The target is a bacterial CRISPR-associated protein.

Target sequence: MTTWFISRHPGAIEWIKKQNIHIDRFVQHLDVDLIQKDDIVIGTLPVHMAAEVCEKGAKFYFLSINMNFEQRGKELTVEDLIAQGCRIVPYYVEQL

Starting antibody Fv, with each chain numbered sequentially: VH: EVQLVESGGGLVQPGGSLRLSCAASGYTLSSYDIHWVRQAPGKGLEWVGYNEVFLDITNYNEKFKGRFTISSDKSKNTAYLQMNSLRAEDTAVYYCSRFNYRIGMDYWGQGTLVTVSS VL: DIQMTQSPSSLSASVGDRVTITCRASQAIVKALAWYQQKPGKAPKLLIYSATNLQTGVPSRFSGSGSGTDFTLTISSLQPEDFATYYCQERLKYPFTFGQGTKVEIK

Co-folded model of the target and the binder:
């Protein structure tokens, strides 16, 4: 069982490290072929890739950021992510 | 092979407390959610709530608000149902089940009987 | 909350009979429905998930159909070990809810 964190954003990486969550692999881009049953996958993925992750029997957690802020387009700090209510939310995604 | 074993049931007086355990083997507890379901004698199944073990998030059927607490101990691969302020209507067999987001409640324990009576 | 209504509440049947049990949801649940079998003194056993998918190890005489609000469990040729109580369950949103059960008895 491997816990993956997928993000290209340095602020998100620093944020997750402060959440008392064990992460085995930090990657900027997910190679879905490496995902195995019972793995944990955390981050932001295109919907079709999230569906492939779930189909393999891995548990997917979407990195949710409250984007109702007028600071869109600015570089986000760890303090900004915490203030905006950044969180990890489990989802099951399936192509119909 | 995946197994779930409940324990901690028994006879308790109204107003009392009891902690049920659900020992998991054959898989890592944090890779799945744990759900609790109960069944009163001669009755159907009733969902109690669940623990999302990896993030330690819980949700409860509002019926049990404030009286029941679901938790887990990853180091013991064990989930718990703490029941407080027990009432006669809480008399039931209590099951734990592993929840697979794709399949649902795919493995169940054998159940443990809780009897609330004077 | 979503209400799940099963029909019938009980039925009597003979070995070899085709048995049909229905389940109606109070609101659309797409295919977020499971069927369980429970024998006396035992835990429920998952038969069907996502309305139509047969769980591993479940005999092919069991099948599920339906989408939206109306769902059916079919046993094509009833066997002695199939006398049990059957429950449907939605898993669209919390609280998860079960139907009241259908007891299948020997005639």
């Amino acid at each position: 069982m491997t816990t993956w964190f997928i993000s290209r954003h340095p602020g998100a990486i620093e944020w997750i490290k402060k959440q008392n969550i064990h992460i085995d692999r930090f990657v900027q881009h997910l190679d879905v072929d490496l995902i195995q049953k019972d793995d944990i996958v955390i981050g932001t993925l295109p919907v079709h890739m999230a569906a492939e992750v779930c189909e393999k029997g891995a548990k997917f957690y979407f990195l949710s950021i409250n984007m109702n802020f007028e600071q869109r387009g600015k570089e986000l700090t760890v303090e900004d992510l915490i203030a905006q209510g950044c969180r990890i939310v489990p989802y099951y995604v399936e192509q119909l | 092979e995946v197994q779930l074993v409940e324990s901690g049931g028994g006879l308790v007086q109204p107003g009392g407390s009891l902690r049920l355990s659900c020992a998991a083997s054959g898989y890592t507890l944090s890779s799945y959610d744990i759900h609790w379901v109960r069944q009163a004698p001669g009755k159907g199944l009733e969902w109690v709530g669940y623990n999302e073990v990896f993030l330690d998030i819980t949700n409860y059927n509002e019926k049990f608000k404030g009286r029941f607490t679901i938790s887990s101990d990853k180091s013991k691969n064990t989930a718990y149902l703490q029941m407080n302020s027990l009432r006669a209507e809480d008399t039931a067999v209590y099951y734990c089940s592993r929840f697979n987001y794709r399949i649902g409640m795919d493995y169940w324990g054998q159940g443990t009987l809780v009897t609330v009576s004077s | 909350d979503i209400q799940m209504t099963q029909s019938p509440s009980s039925l009597s049947a003979s070995v070899g009979d085709r048995v049909t049990i229905t389940c109606r949801a109070s609101q659309a649940i797409v295919k977020a429905l499971a069927w369980y079998q429970q024998k006396p003194g035992k835990a429920p056993k998952l038969l069907i998930y996502s309305a139509t998918n047969l769980q591993t190890g479940v005999p092919s005489r069991f099948s599920g159909s339906g989408s939206g609000t109306d769902f059916t469990l079919t046993i094509s040729s009833l066997q002695p070990e199939d006398f049990a109580t059957y429950y449907c369950q939605e898993r669209l949103k919390y609280p998860f809810t079960f139907g009241q059960g259908t007891k299948v008895e020997i005639k």

All structures and effects described here are computed, and none has been confirmed by experiment.

The first step applies heavy F54Y+L55A+Y101V to the starting design, the initial parent. Heavy F54 lies against target T3, I21, I40, I42 and Y61, heavy L55 against Y61 and I88, and heavy Y101 against K59, P90 and Y92. Predicted affinity decreases sharply, and the parent is kept. The variant cannot be placed reliably on the target, so its contacts are unknown. Adding a hydroxyl among isoleucines while shortening two other contact residues plausibly weakens the nonpolar fit.

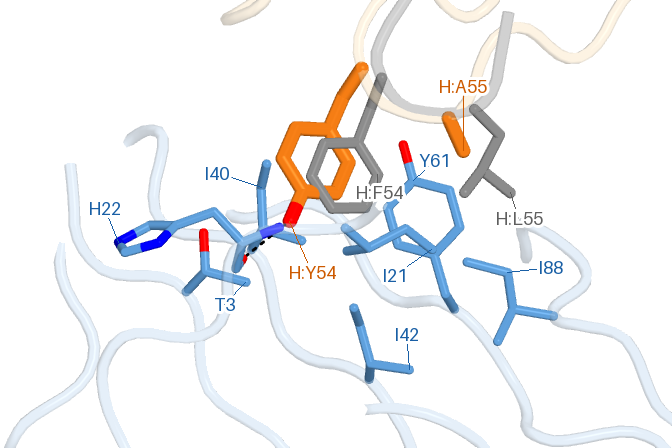
Heavy F54Y and L55A near target I21, I40, I42, Y61 and I88, with old side chains in gray, new ones in orange and target residues in blue. Throughout, dashed lines are the polar contacts of just the one model drawn; the discussion ignores those that don't recur across predictions.

Next comes heavy L55F+R102K. The leucine, in CDR-H2, touches target Y61 and I88, and the arginine, in CDR-H3, rests on target Y92. This variant ranks lower than the parent and has no dependable binding geometry. A rigid ring may fit poorly where leucine sat, and lysine lacks the flat guanidinium group that can lie against a tyrosine, but the two effects cannot be separated.

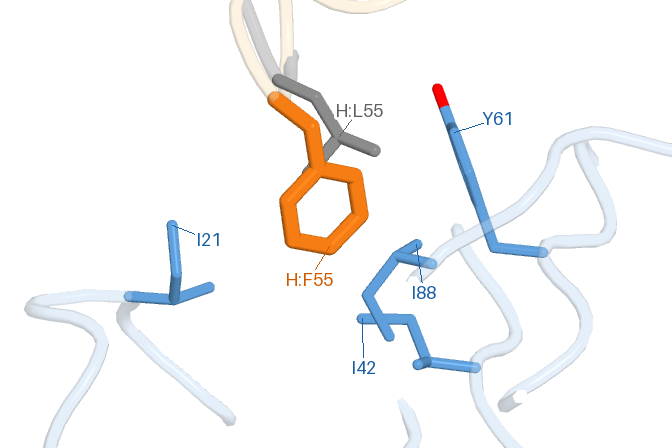
Heavy L55F beside target I21, I42, Y61 and I88.

Heavy E52Y+Y101V changes a glutamate that forms a salt bridge with target K59 and a hydrogen bond with Y61, along with the tyrosine that covers K59, P90 and Y92. The calculation strongly disfavors the pair. No trustworthy pose emerges, though both mutations alter partners of K59, and losing the negative charge there is a likely cost.

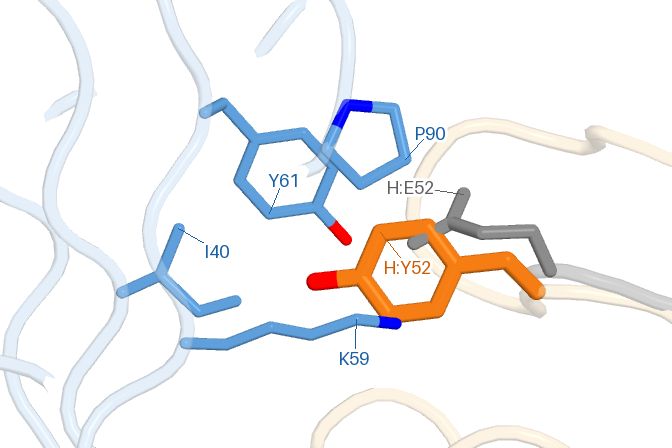
Heavy E52Y, overlaid on the parent's pose, with target I40, K59, Y61 and P90.

In heavy E52L+F54S+Y101H, the mutations fall on the acidic partner of target K59, the ring over the target's isoleucines and the tyrosine beside target P90 and Y92. The modelled interaction gets weaker, and the variant's position is uncertain. Leucine cannot form a salt bridge and serine covers little nonpolar surface, so the result says little about the histidine itself.

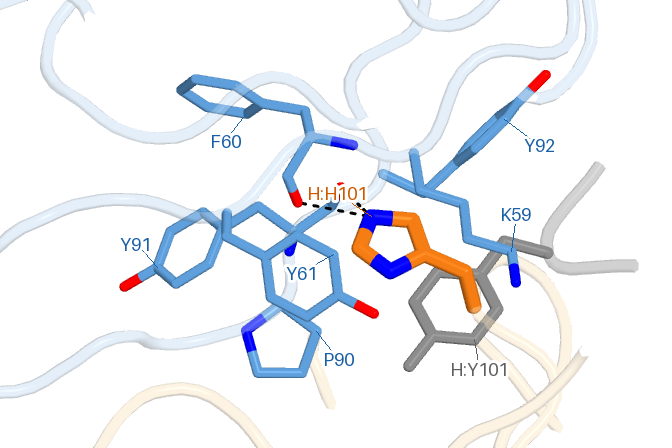
Heavy Y101H with target K59, Y61, P90 and Y92.

Heavy D33E+E52W+R102V replaces both acids that pair with target K59, as well as the arginine on target Y92. The design ranks far lower, with no well-defined complex. Glutamate preserves the charge at heavy 33, so the bulky, neutral tryptophan and the shortened side chain at heavy 102 are reasonable suspects.

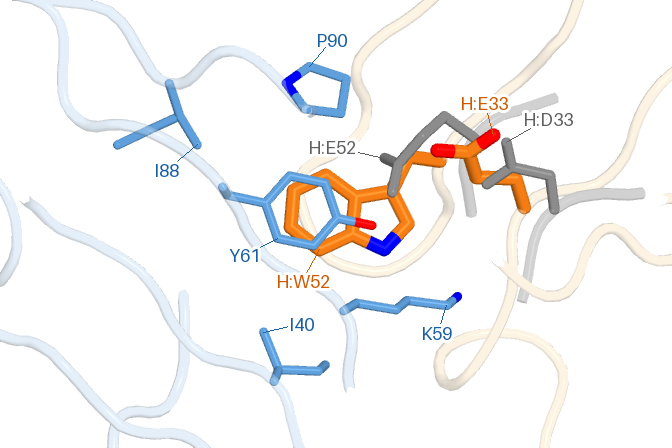
Heavy E52W and D33E near target I40, K59, Y61, I88 and P90.

The following step rewrites part of CDR-H1 with heavy S30A+S31G+Y32F+D33P. In the parent, S30 only grazes target M1 and I40, S31 hydrogen-bonds to the backbone of D38, Y32 touches and hydrogen-bonds to D38, and D33 pairs with K59. Predicted affinity decreases, and the pose is unresolved. None of the new side chains can hydrogen-bond, and glycine and proline may also reshape the loop.

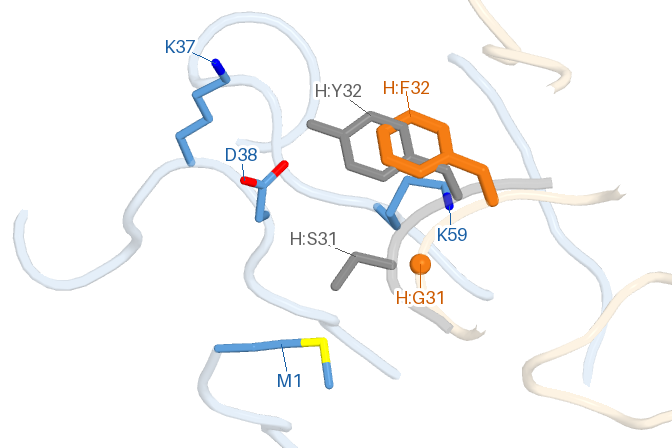
Heavy Y32F and S31G with target M1, K37, D38 and K59.

Heavy F54L+L55M exchanges the two CDR-H2 residues that cover the target's nonpolar patch, which runs from I21, I40 and I42 to Y61 and I88. The combination is disfavored by the calculation and yields no reliable placement. Both replacements are hydrophobic, which suggests that shape matters here as well as nonpolar character.

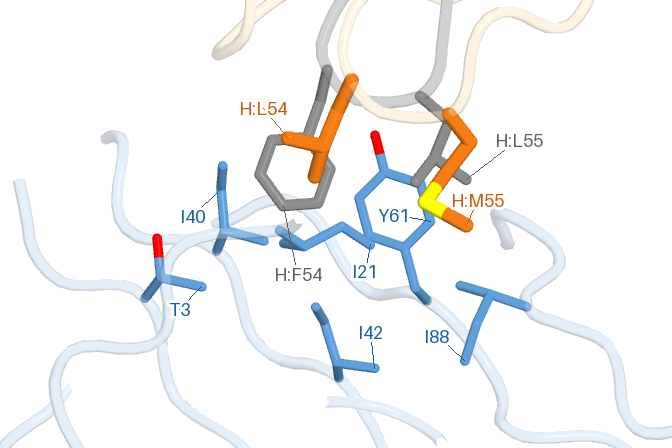
Heavy F54L and L55M beside target T3, I21, I40, I42, Y61 and I88.

With heavy Y32L+E52D+Y101E, the residues changed are the tyrosine bonded to target D38, the glutamate bonded to K59 and Y61, and the tyrosine against K59, P90 and Y92. The modelled interaction becomes much weaker, leaving the starting design as parent. There is no credible pose to inspect. Aspartate retains the charge at heavy 52, so removing both tyrosines may be the greater disturbance.

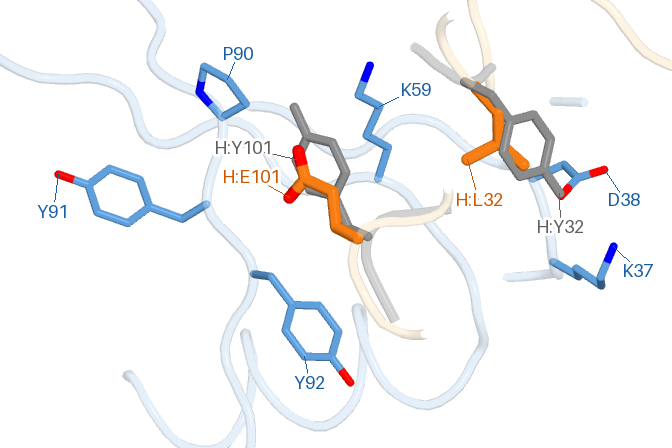
Heavy Y101E and Y32L, overlaid on the parent's pose, with target K37, D38, K59, P90 and Y92.

The next step combines heavy S31R with light R91Y. The serine hydrogen-bonds to the backbone of target D38, while the arginine, in CDR-L3, has no consistent contact with the target. Predicted affinity increases greatly, and this variant becomes the parent.

Heavy R31 lies along target M1, D38 and I40, and hydrogen-bonds to T3 and to the backbones of T2 and D38. Light Y91 remains out of steady contact. Elsewhere, heavy I57 meets target P90, heavy R102 bonds to the backbone of E55, and heavy R98 approaches the like charge of K37. Heavy F54 loses T3, and heavy Y101 loses K59 and P90. Arginine's reach and multiple hydrogen-bond donors are the likeliest explanation for the gain, although an indirect contribution from the light chain cannot be excluded.

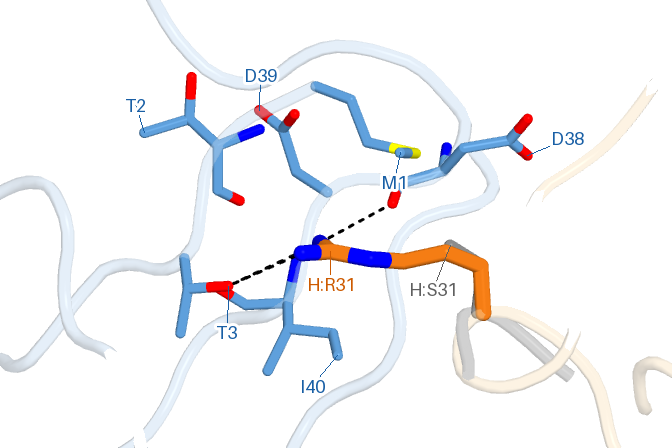
Heavy S31R with target M1, T2, T3, D38, D39 and I40.

Heavy Y32R+L55I+N100T+Y101G is built on this parent, in which Y32 hydrogen-bonds to target K37 and D38, L55 touches Y61 and I88, N100 brushes G57 and K59, and Y101 rests on Y92. It ranks far lower and is set aside, without a convincing pose. An arginine near K37 could be repelled, and glycine removes the ring that met Y92. The milder mutations cannot be judged in this company.

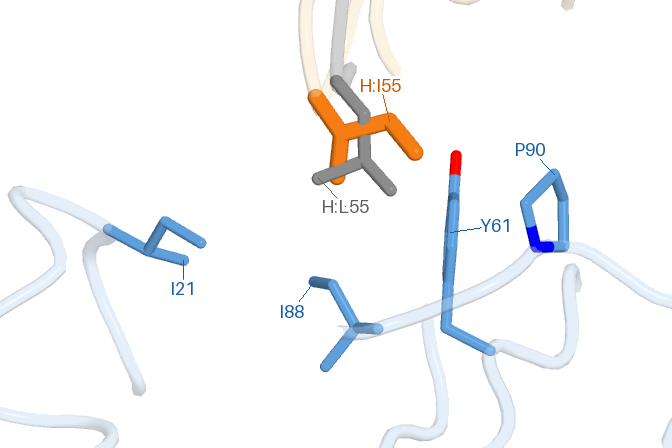
Heavy L55I near target I21, Y61, I88 and P90.

Heavy T28Y+F54L alters the threonine that touches target M1 and the phenylalanine that covers I21, I40, I42 and Y61. Here the modelled interaction gets weaker. Heavy Y28 still touches only M1, while L54 keeps I40 and Y61 but no longer reaches I21 or I42. Heavy R102 gains a salt bridge with target E55, which evidently does not compensate. Leucine probably covers too little of the patch, consistent with the earlier variant that carried it.

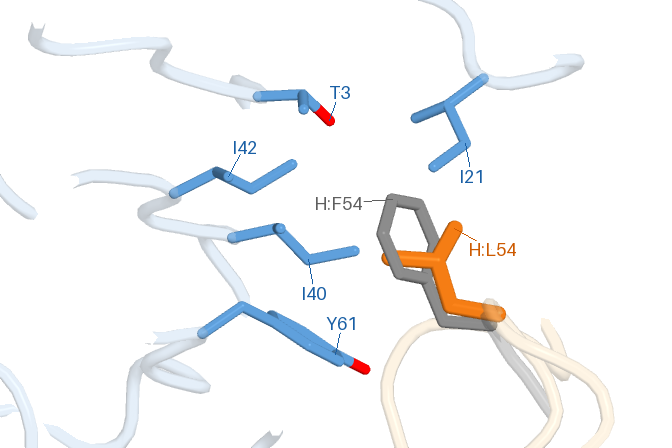
Heavy F54L with target T3, I21, I40, I42 and Y61.

Heavy R31K+Y32L changes the arginine that links target M1, T2, T3, D38 and I40, together with the tyrosine bonded to K37 and D38. The result is a large decrease in predicted affinity. Heavy K31 forms a salt bridge with D38 but reaches none of arginine's other partners, and L32 has no lasting contact. Heavy T28 also parts from M1 and I57 from P90, while R98 moves away from K37. A positive charge alone apparently cannot replace the hydrogen-bond network that arginine and tyrosine make together.

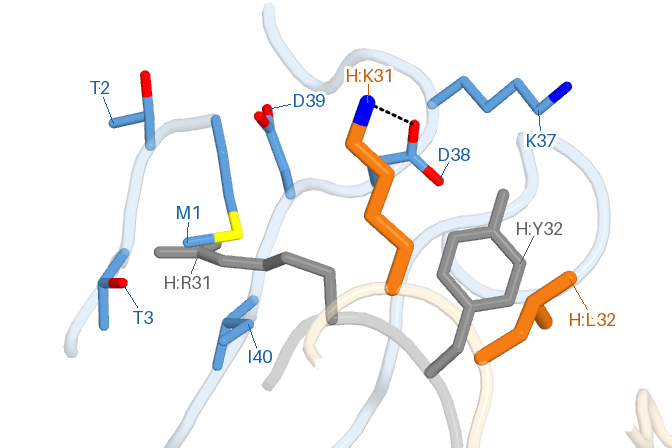
Heavy R31K and Y32L with target M1, T2, T3, K37, D38 and I40.

Heavy D33W+L55I is then joined with light K31R. Heavy D33 forms a salt bridge with target K59, heavy L55 touches Y61 and I88, and light K31 pairs with E94. The calculation favors this design, and all three mutations carry forward.

Heavy W33 lies against K59 and P90, while heavy I55 and light R31 keep their predecessors' partners. The backbone of heavy S30 gains a hydrogen bond to K59, and heavy R102 forms a salt bridge with E55. The indole may repay the lost charge pair by covering the proline and the lysine's hydrocarbon stem, with heavy E52 still supplying a countercharge. No mutation is isolated, but the salt bridge from heavy 33 proves dispensable in this setting.

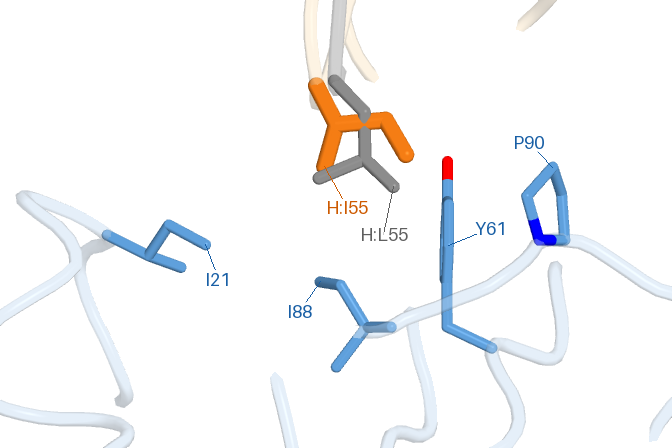
Heavy L55I beside target I21, Y61, I88 and P90.

Another step introduces heavy S30T+E52D+N100S and light I29V. Heavy S30 bonds to target K59 through its backbone, E52 engages K59 and Y61, and N100 lightly touches G57 and K59. Light I29 makes no regular contact. The variant ranks higher and takes over as parent.

Heavy T30 and D52 preserve the earlier interactions, and neither heavy S100 nor light V29 holds a contact. Heavy F54 regains target T3, while heavy R102 gives up its salt bridge and packing with E55. These small shifts do not clearly explain the gain. They do show that aspartate can serve at heavy 52, despite its presence in an earlier disfavored combination.

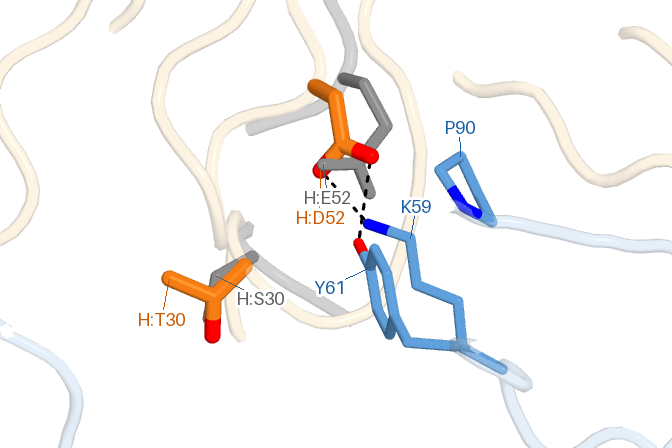
Heavy E52D and S30T with target K59, Y61 and P90.

Heavy W33K+F54M replaces the tryptophan on target K59 and P90 and the phenylalanine on T3, I21, I40, I42 and Y61. The modelled interaction weakens greatly, and the parent stands. With no secure pose, the cause can only be inferred: lysine brings a like charge toward K59, and flexible methionine lacks the ring's broad face.

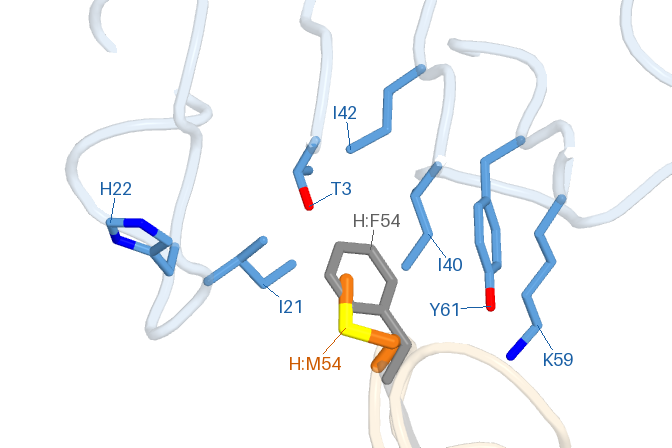
Heavy F54M, overlaid on the parent's pose, with target T3, I21, I40, I42, K59 and Y61.

The best design overall carries heavy S30T+S31R+D33W+E52D+L55I+N100S and light I29V+K31R+R91Y. It ranks far above the start, and its interface is predicted with confidence.

Final sequence: VH: EVQLVESGGGLVQPGGSLRLSCAASGYTLTRYWIHWVRQAPGKGLEWVGYNDVFIDITNYNEKFKGRFTISSDKSKNTAYLQMNSLRAEDTAVYYCSRFSYRIGMDYWGQGTLVTVSS VL: DIQMTQSPSSLSASVGDRVTITCRASQAVVRALAWYQQKPGKAPKLLIYSATNLQTGVPSRFSGSGSGTDFTLTISSLQPEDFATYYCQEYLKYPFTFGQGTKVEIK

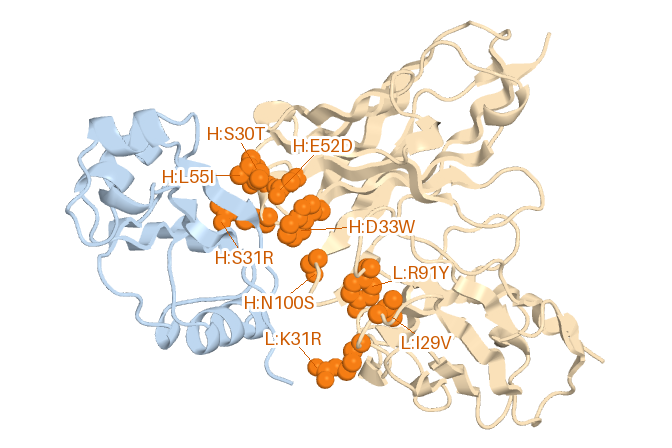
The whole final complex, with the target in pale blue, the binder in pale orange and the side chains that differ from the start as orange spheres.

For this target, the predictions favor an interface carried mainly by the heavy chain. Arginine at heavy 31 and tyrosine at heavy 32 supply hydrogen bonds to the target's N-terminal residues and to K37 and D38. Phenylalanine at heavy 54 covers I21, I40, I42 and Y61, with isoleucine or leucine at heavy 55 extending the contact to I88. Target K59 is best met by an acid at heavy 52, which also bonds to Y61, and by tryptophan at heavy 33, which also covers P90. Heavy Y101 and R102 lie against Y92, and a basic residue at light 31 pairs with E94.

The calculation disfavors variants that replace heavy F54, remove the tyrosine at heavy 32 or 101, neutralize heavy 52, shorten the arginine at heavy 31 or 102, or put a lysine at heavy 33 beside K59. Because every step combines mutations, these preferences are firmer as a pattern than as verdicts on single residues.